Replacements in a minibinder against a MazG-related protein

The surface covered by this binder, on a MazG-related protein from Pseudomonadota, was a mostly helical patch near the C-terminus. It combined isoleucine, leucine and alanine side chains with polar and charged neighbors, including a serine and a threonine in a nearby loop.

Target sequence: MHRKALEWIVNLLESKQIPFQVCGGLAAIGYGSKRPLNDIDLFVPGERFQEVATAVKERISKPAGHYCEEGWDLEYLQCKYEGCKVEIGNADNTKILNSTHGRWETLRIDFSDTQHKTIFGLEIPLMSQANLIRYKSVLGRPVDLQDIKAMNAYTALSILP

Starting binder: NLSEEEIEKMVMQEAAEFKVAVLNRDKISDEEFKEIVNRFKKLYEKYPDYVSEGDVELLKKFL

Structure prediction before any mutation:
């Protein structure tokens, strides 16, 4: 169940005072996307990545390492909690493939630009909606475009006078 | 001559730029914002069926 896995990783990271940002489909759901969630995706600061890898080592299903797949070029690990995949990325040196011109771009993860939202009854630090939309538009995969379309224009209106 | 898929992607990318500009309104000049709005407005006029209802509602706030 996604709620239990989310609660587990949030409590773990908070107990160790490790900054993090939820991104991907779960963050998009927090801003109004309604598609089924596959994974829980999040980033941690690079200087804390190995500490995280050690903390979750008993649940790792894909070892910490460098991967280049699905338009992402980054260091990450995958773990599982009761069948739910939790993917934890190293925020340093993350690159995404720009689907428009085929070149790799650096994705900058700014932990000072974090928006907290209640998801599944939990207070979750999300990547800002602007940054989420920006990186999804660069990747441009069908699920990214679906998320951009579904992320609520009414959420954007809450900022306007 | 653009395919439907190419049009959809182009429209979605301009809509994304517009939404980001609204969310970051305080970080860009009035001139820059007006350019982004006008560009998206023209794209909406050309391809209205490719723009989501939510994005139309947002765009109307600035027309």
């Amino acid at each position: 169940m996604h709620r239990k896995a989310l609660e587990w990783i949030v409590n773990l990271l908070e107990s160790k005072q490790i900054p993090f940002q939820v991104c991907g489909g779960l963050a998009a759901i927090g801003y109004g996307s309604k598609r089924p969630l596959n994974d829980i995706d999040l980033f941690v600061p690079g200087e804390r990545f190995q500490e995280v890898a050690t903390a979750v080592k008993e649940r790792i299903s894909k070892p910490a390492g460098h991967y280049c797949e699905e338009g992402w070029d980054l260091e990450y690990l995958q773990c599982k909690y009761e069948g739910c995949k939790v993917e934890i990325g190293n925020a340093d040196n993350t690159k995404i493939l720009n689907s428009t011109h085929g070149r790799w771009e650096t994705l900058r993860i700014d932990f000072s630009d974090t928006q907290h939202k209640t998801i599944f009854g939990l207070e979750i630090p999300l990547m800002s909606q602007a940054n989420l939309i920006r990186y999804k538009s660069v990747l441009g995969r069908p699920v990214d475009l679906q998320d951009i379309k579904a992320m609520n224009a009414y959420t954007a209106l809450s900022i306007l006078p | 001559n653009l395919s439907e898929e190419e049009i959809e992607k182009m429209v979605m990318q301009e809509a994304a730029e517009f939404k980001v500009a609204v969310l970051n309104r305080d970080k860009i000049s009035d001139e820059e914002f007006k350019e982004i709005v006008n560009r998206f407005k023209k794209l909406y006029e050309k391809y209205p069926d490719y723009v989501s209802e939510g994005d139309v509602e947002l765009l109307k706030k600035f027309l």

All structures and outcomes here were computed, and none was tested at the bench.

The binder had 63 residues, so every higher number below belongs to the target. Its helix 1 made most of the starting interface, with M12, A16, K19, V20 and L23 lying against the target's helices and K9 and Q13 hydrogen bonding to the loop. Each round was made from, and compared with, the best design so far, called the parent.

1. The first round was V20->M/G54->N. Binder V20, in helix 1, rested against target A130 and I133, while G54, in helix 3, had no lasting contact. The pair was computed to be strongly unfavorable, and the binder could not be placed reliably. Methionine may have been too long for the valine's site, although the asparagine could also have been responsible.

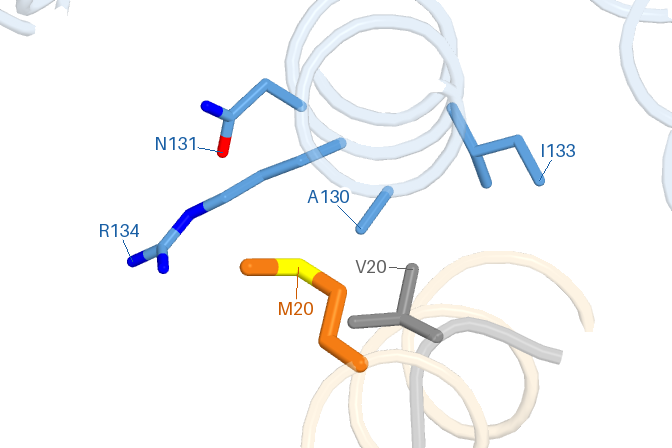
V20->M near target A130, N131, I133 and R134, with the old side chain gray, the new one orange and target residues blue. Dashes in these pictures mark polar contacts in a single prediction; only those that persist from model to model count as bonds in the text.

2. Q13->F replaced a helix 1 glutamine that hydrogen bonded to target T100 and the backbone of S137. This was computed to be highly unfavorable, leaving no dependable pose. A phenyl ring can make neither bond, and probably brought little to this polar spot in exchange.

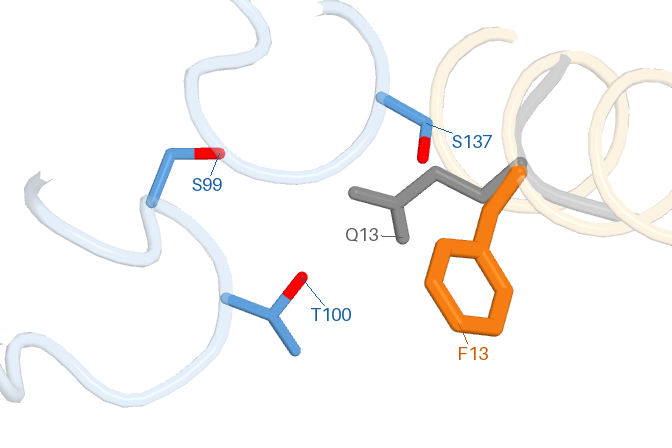
Q13->F laid onto the parent's pose, with target S99, T100 and S137.

3. G54->P changed only the helix 3 glycine, which had no regular partner on the target. The replacement was computed to be unfavorable. Proline found no partner either, and binder K19 lost its hydrogen bond to the backbone of target I148. The rigid ring may have altered how the binder's helices sat.

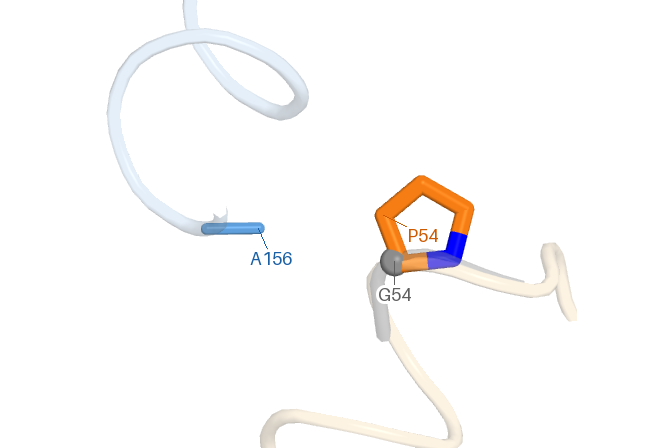
G54->P near target A156, with the parent laid onto the new pose.

4. In V20->I/S52->Y, the old valine touched target A130 and I133, and the serine, in a binder loop, touched target K149. Together the replacements were computed to be unfavorable. Both kept those contacts and I20 also reached target R134, but binder A16 came away from target I148. Extra bulk at either position may have propped helix 1 off the surface.

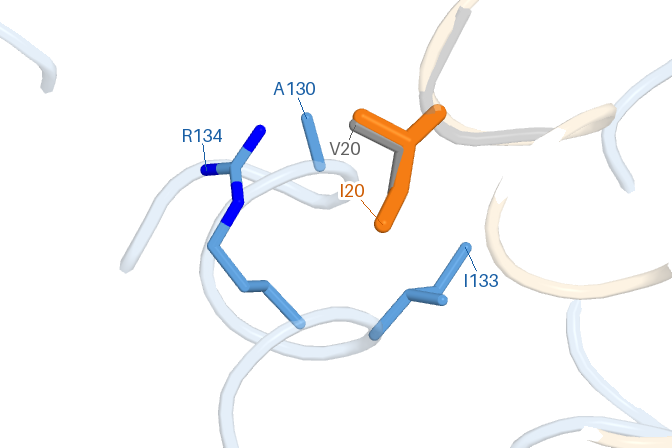
V20->I with target A130, I133 and R134.

5. V20->E/K27->S altered the valine on target A130 and I133 along with a helix 1 lysine that made no consistent contact. The result was computed to be very unfavorable, with no trustworthy placement of the binder. Burying a carboxylate against nonpolar side chains is costly and was a plausible cause, though the lysine's loss was not tested separately here.

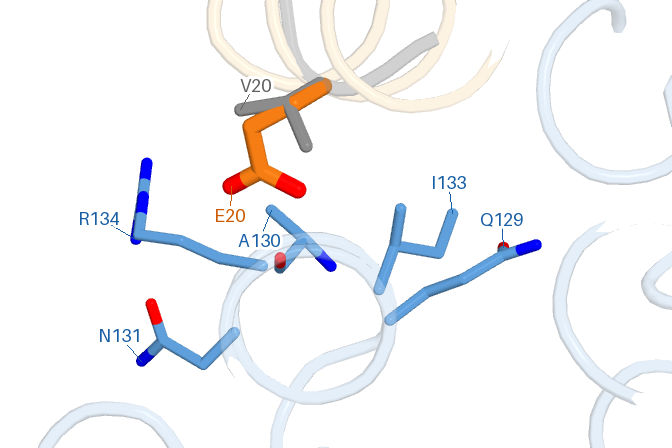
V20->E laid onto the parent's pose, near target Q129, A130, I133 and R134.

6. G54->D/F62->W changed two helix 3 residues, neither in regular contact with the target. This round was computed to be unfavorable by a wide margin. No reliable complex emerged, and the parent's contacts did not explain why.

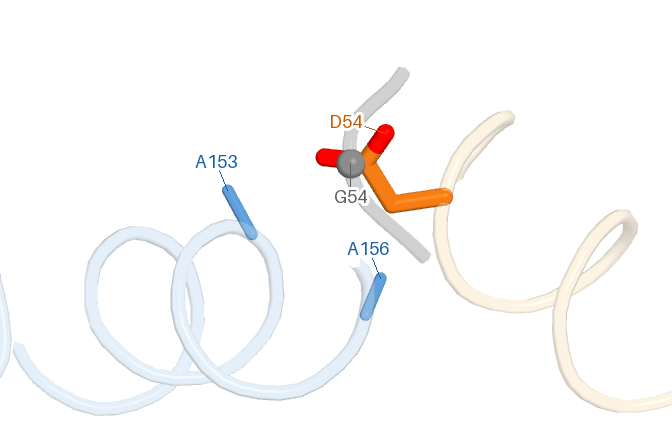
G54->D beside target A153 and A156.

7. S3->T added a methyl group to a residue in the binder's N-terminal loop that did not engage the target. It was computed to be about neutral, and the parent was kept. Threonine also stayed out of the interface, which presumably explained the indifference.

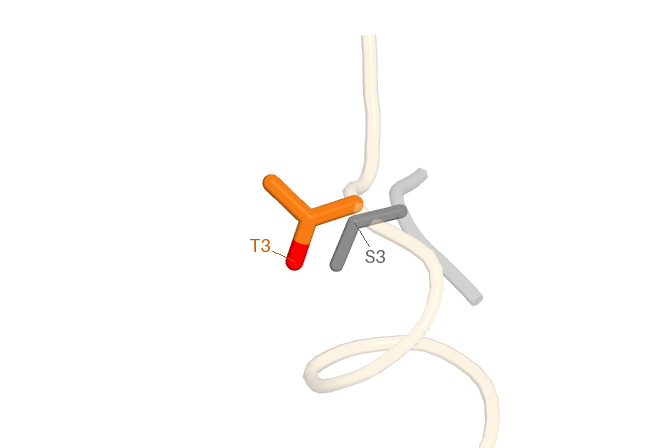
S3->T, with no target residue near enough to draw.

8. A16->K/K61->E replaced the helix 1 alanine lying on target I148 and the helix 3 lysine lying on target L157. The combination was computed to be strongly unfavorable, and the pose became uncertain. A long, charged side chain probably fitted poorly where a methyl group had met isoleucine, but the charge reversal at 61 may have contributed.

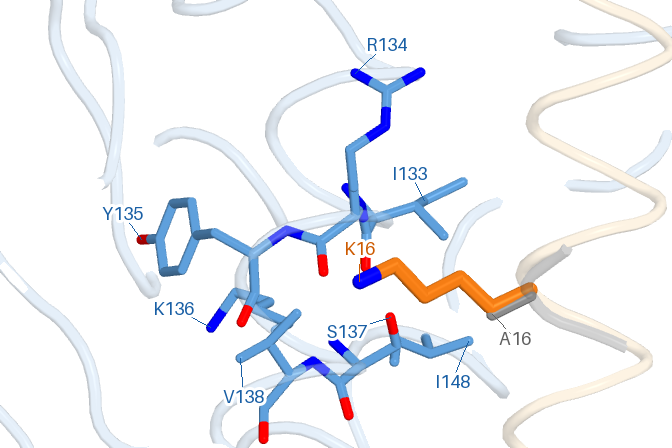
A16->K laid onto the parent's pose, among target residues including I133, S137 and I148.

9. Q13->T/V20->Q involved the glutamine bonded to target T100 and S137 and the valine against target A130 and I133. These replacements were computed to be highly unfavorable and gave no credible pose. Threonine may have been too short to bridge the two partners, or glutamine too polar for the valine's site, or both.

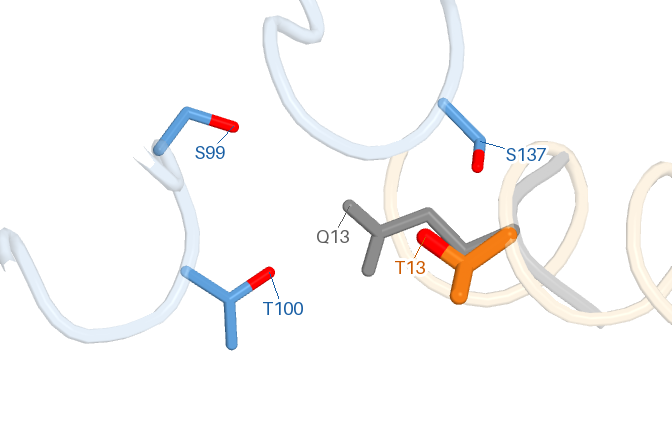
Q13->T laid onto the parent's pose, with target S99, T100 and S137.

10. Q13->R/F62->Y changed the same hydrogen-bonding glutamine and a helix 3 phenylalanine outside the interface. The pair was computed to be roughly neutral, so the parent stayed. The binder took a different pose, with R13 resting on target S137 without the old hydrogen bonds and Y62 making no lasting contact. The new arrangement may have compensated for those bonds.

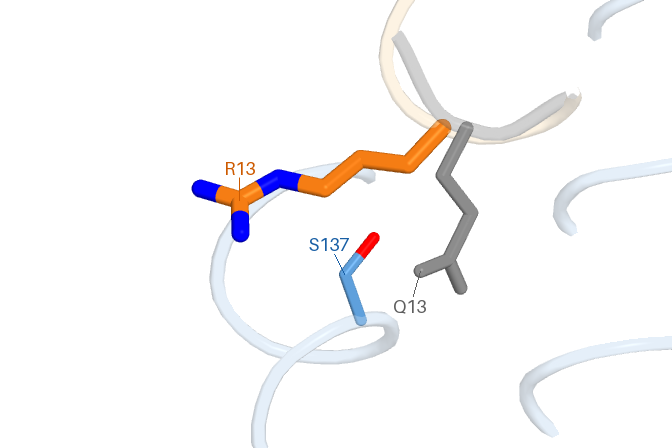
Q13->R beside target S137, with the parent laid onto the new pose.

11. K19->V replaced a helix 1 lysine that lay against target I133 and hydrogen bonded to the backbone of I148. It was computed to be favorable, and this design became the parent. The pose shifted and V19 settled against target N152 and T155. Binder L23 gained target T155, while L58 and K61 moved from target L157 to I159 and L160, respectively. Binder K9 lost its bond to the backbone of target S99. A compact nonpolar side chain apparently allowed a seating worth more than the lost hydrogen bonds.

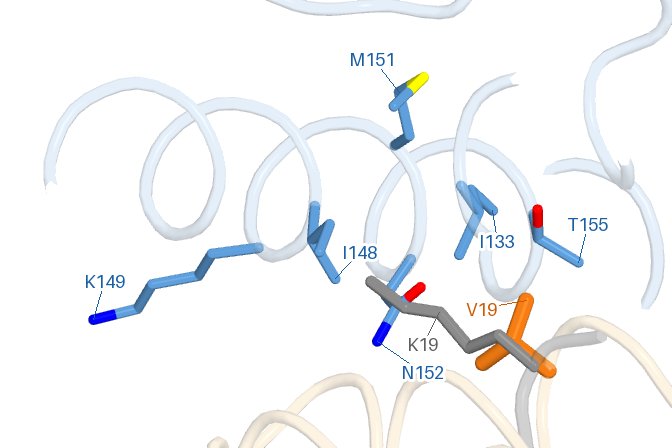
K19->V among target residues including I133, I148, N152 and T155.

12. M12->K/V19->K replaced the helix 1 methionine spanning target L145, I148 and K149, and restored lysine where valine met target N152 and T155. The outcome was computed to be very unfavorable, with no dependable pose. Besides undoing the previous gain, this put a positive charge beside two hydrophobic residues and a target lysine, which likely added to the cost.

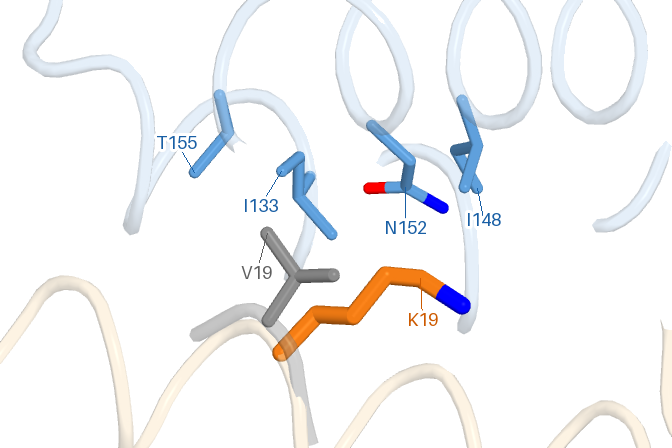
V19->K with target I133, I148, N152 and T155.

13. E4->D shortened an acidic residue at the start of helix 1 that had no persistent target contact. The change was computed to make little difference and was not carried forward. Aspartate kept the charge and remained off the interface, so it probably disturbed little.

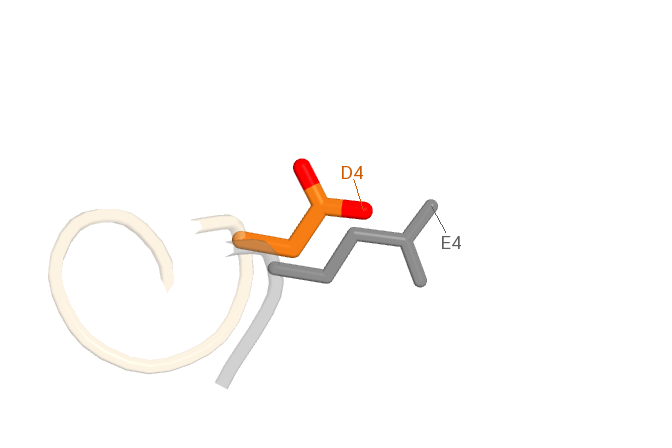
E4->D, with no target residue within drawing range.

14. K27->L replaced a helix 1 lysine that only grazed target D113 in this parent. It was computed to be strongly unfavorable. Leucine made no stable contact, and so faint a touch hardly explained the size of the loss. Opposite charges attract without touching, however, so the lysine may have helped from a distance.

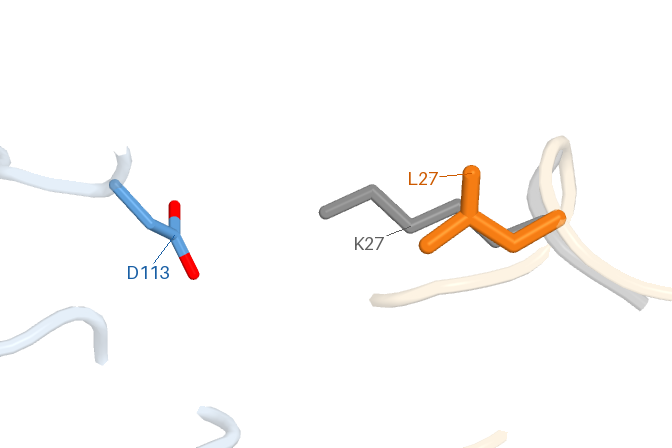
K27->L near target D113.

15. A15->T/V20->A changed two helix 1 residues, an alanine that brushed target N152 and the valine on target A130 and I133. By a large margin, the pair was computed to be unfavorable, and the binder's position was left unresolved. Alanine may have underfilled the valine's site, while threonine, a poorer helix former, could have hurt independently.

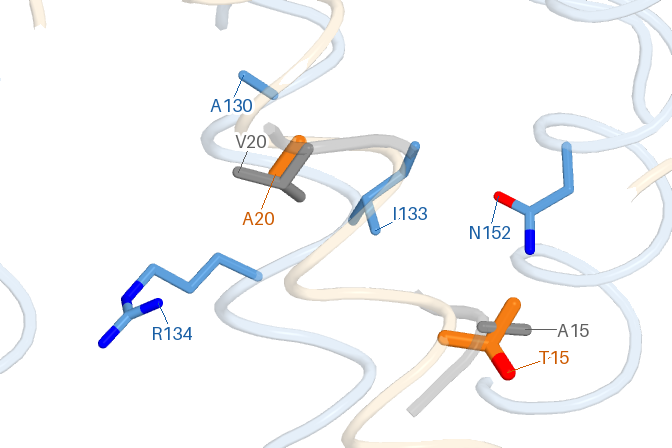
A15->T/V20->A with target A130, I133, R134 and N152.

16. In N24->E/G54->A, the helix 1 asparagine had only marginal contact with target A130 and R134, as did the helix 3 glycine with target A156. This round was computed to be strongly favorable and supplied the new parent. E24 lay against A130 and formed a salt bridge with R134, despite the nearby negative charge of target D113, and A54 met target A153. The ion pair, the added nonpolar contact and alanine's preference for helices could all have helped, but neither replacement was tested alone.

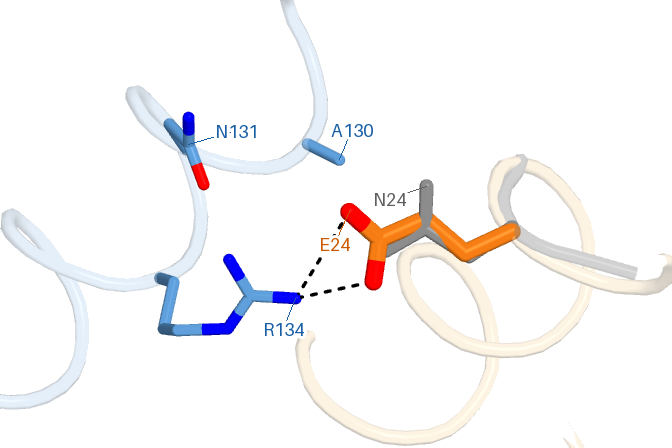
N24->E with target A130, N131 and R134.

17. D55->N removed the charge from a helix 3 aspartate that sat against target N152 and hydrogen bonded to it. The replacement was computed to be highly unfavorable. N55 scarcely reached N152, binder M12 lost target L145, and binder A16 lost target I148. The carboxylate was probably the better acceptor for the target's amide, and that bond may have helped keep helix 1 seated too.

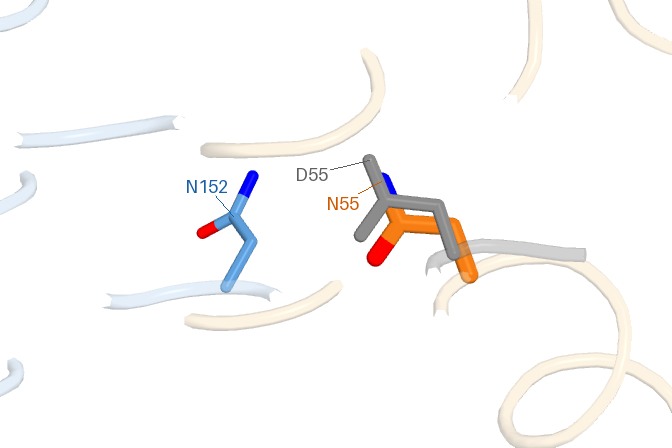
D55->N beside target N152.

18. A16->Q put a longer, polar side chain in place of the helix 1 alanine on target I148. This was computed to be very unfavorable. Q16 hydrogen bonded to target S137, and binder K61 gained bonds to the backbone of target A156 and I159. However, binder positions 12 and 16 both lost I148, and K9 lost its bond to target S99 and its contact with L145. The new hydrogen bonds apparently could not repay the loss of close packing.

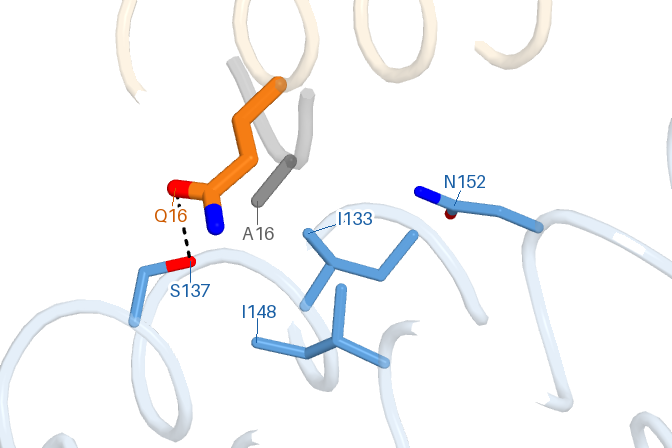
A16->Q with target I133, S137, I148 and N152.

The best design overall came from round 16 and carried K19->V/N24->E/G54->A. It was computed to be far more favorable than the starting binder, with a confidently predicted interface.

Final binder: NLSEEEIEKMVMQEAAEFVVAVLERDKISDEEFKEIVNRFKKLYEKYPDYVSEADVELLKKFL

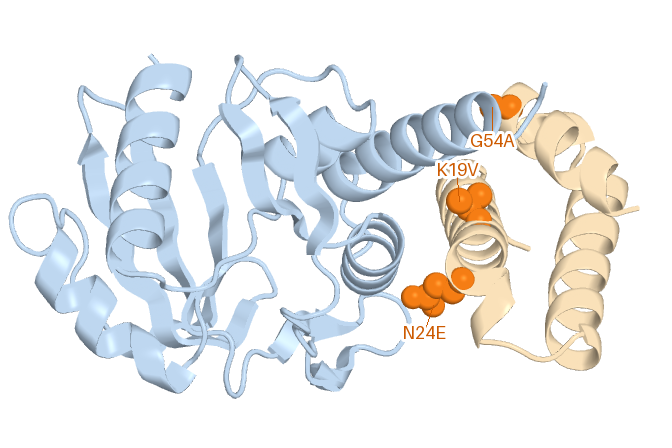
The whole final complex, with the target pale blue, the binder pale orange and side chains that differ from the start as orange spheres.

For this target, the predictions favored a closely fitting nonpolar face on binder helix 1: M12 across target L145, I148 and K149, a small A16 on I148, V19 on N152 and T155, V20 on A130 and I133, and L23 on Q129, A130 and T155. Helix 3 extended that face, with A54 on target A153, L58 on A156 and I159, and K61 on L160. Around it, they favored polar side chains with matching partners: K9 with target S99, Q13 with T100 and S137, E24 with R134, and D55 with N152, along with a lysine at 27.

Single replacements argued against phenylalanine at binder position 13, glutamine at 16, lysine at 19, leucine at 27, proline at 54 and a neutral amide at 55. Every design that replaced V20 also fared worse, though always alongside a second change. In general, the predictions favored keeping bulk and charge off the binder positions facing target I133 and I148, and placing acidic side chains within reach of target R134 and N152.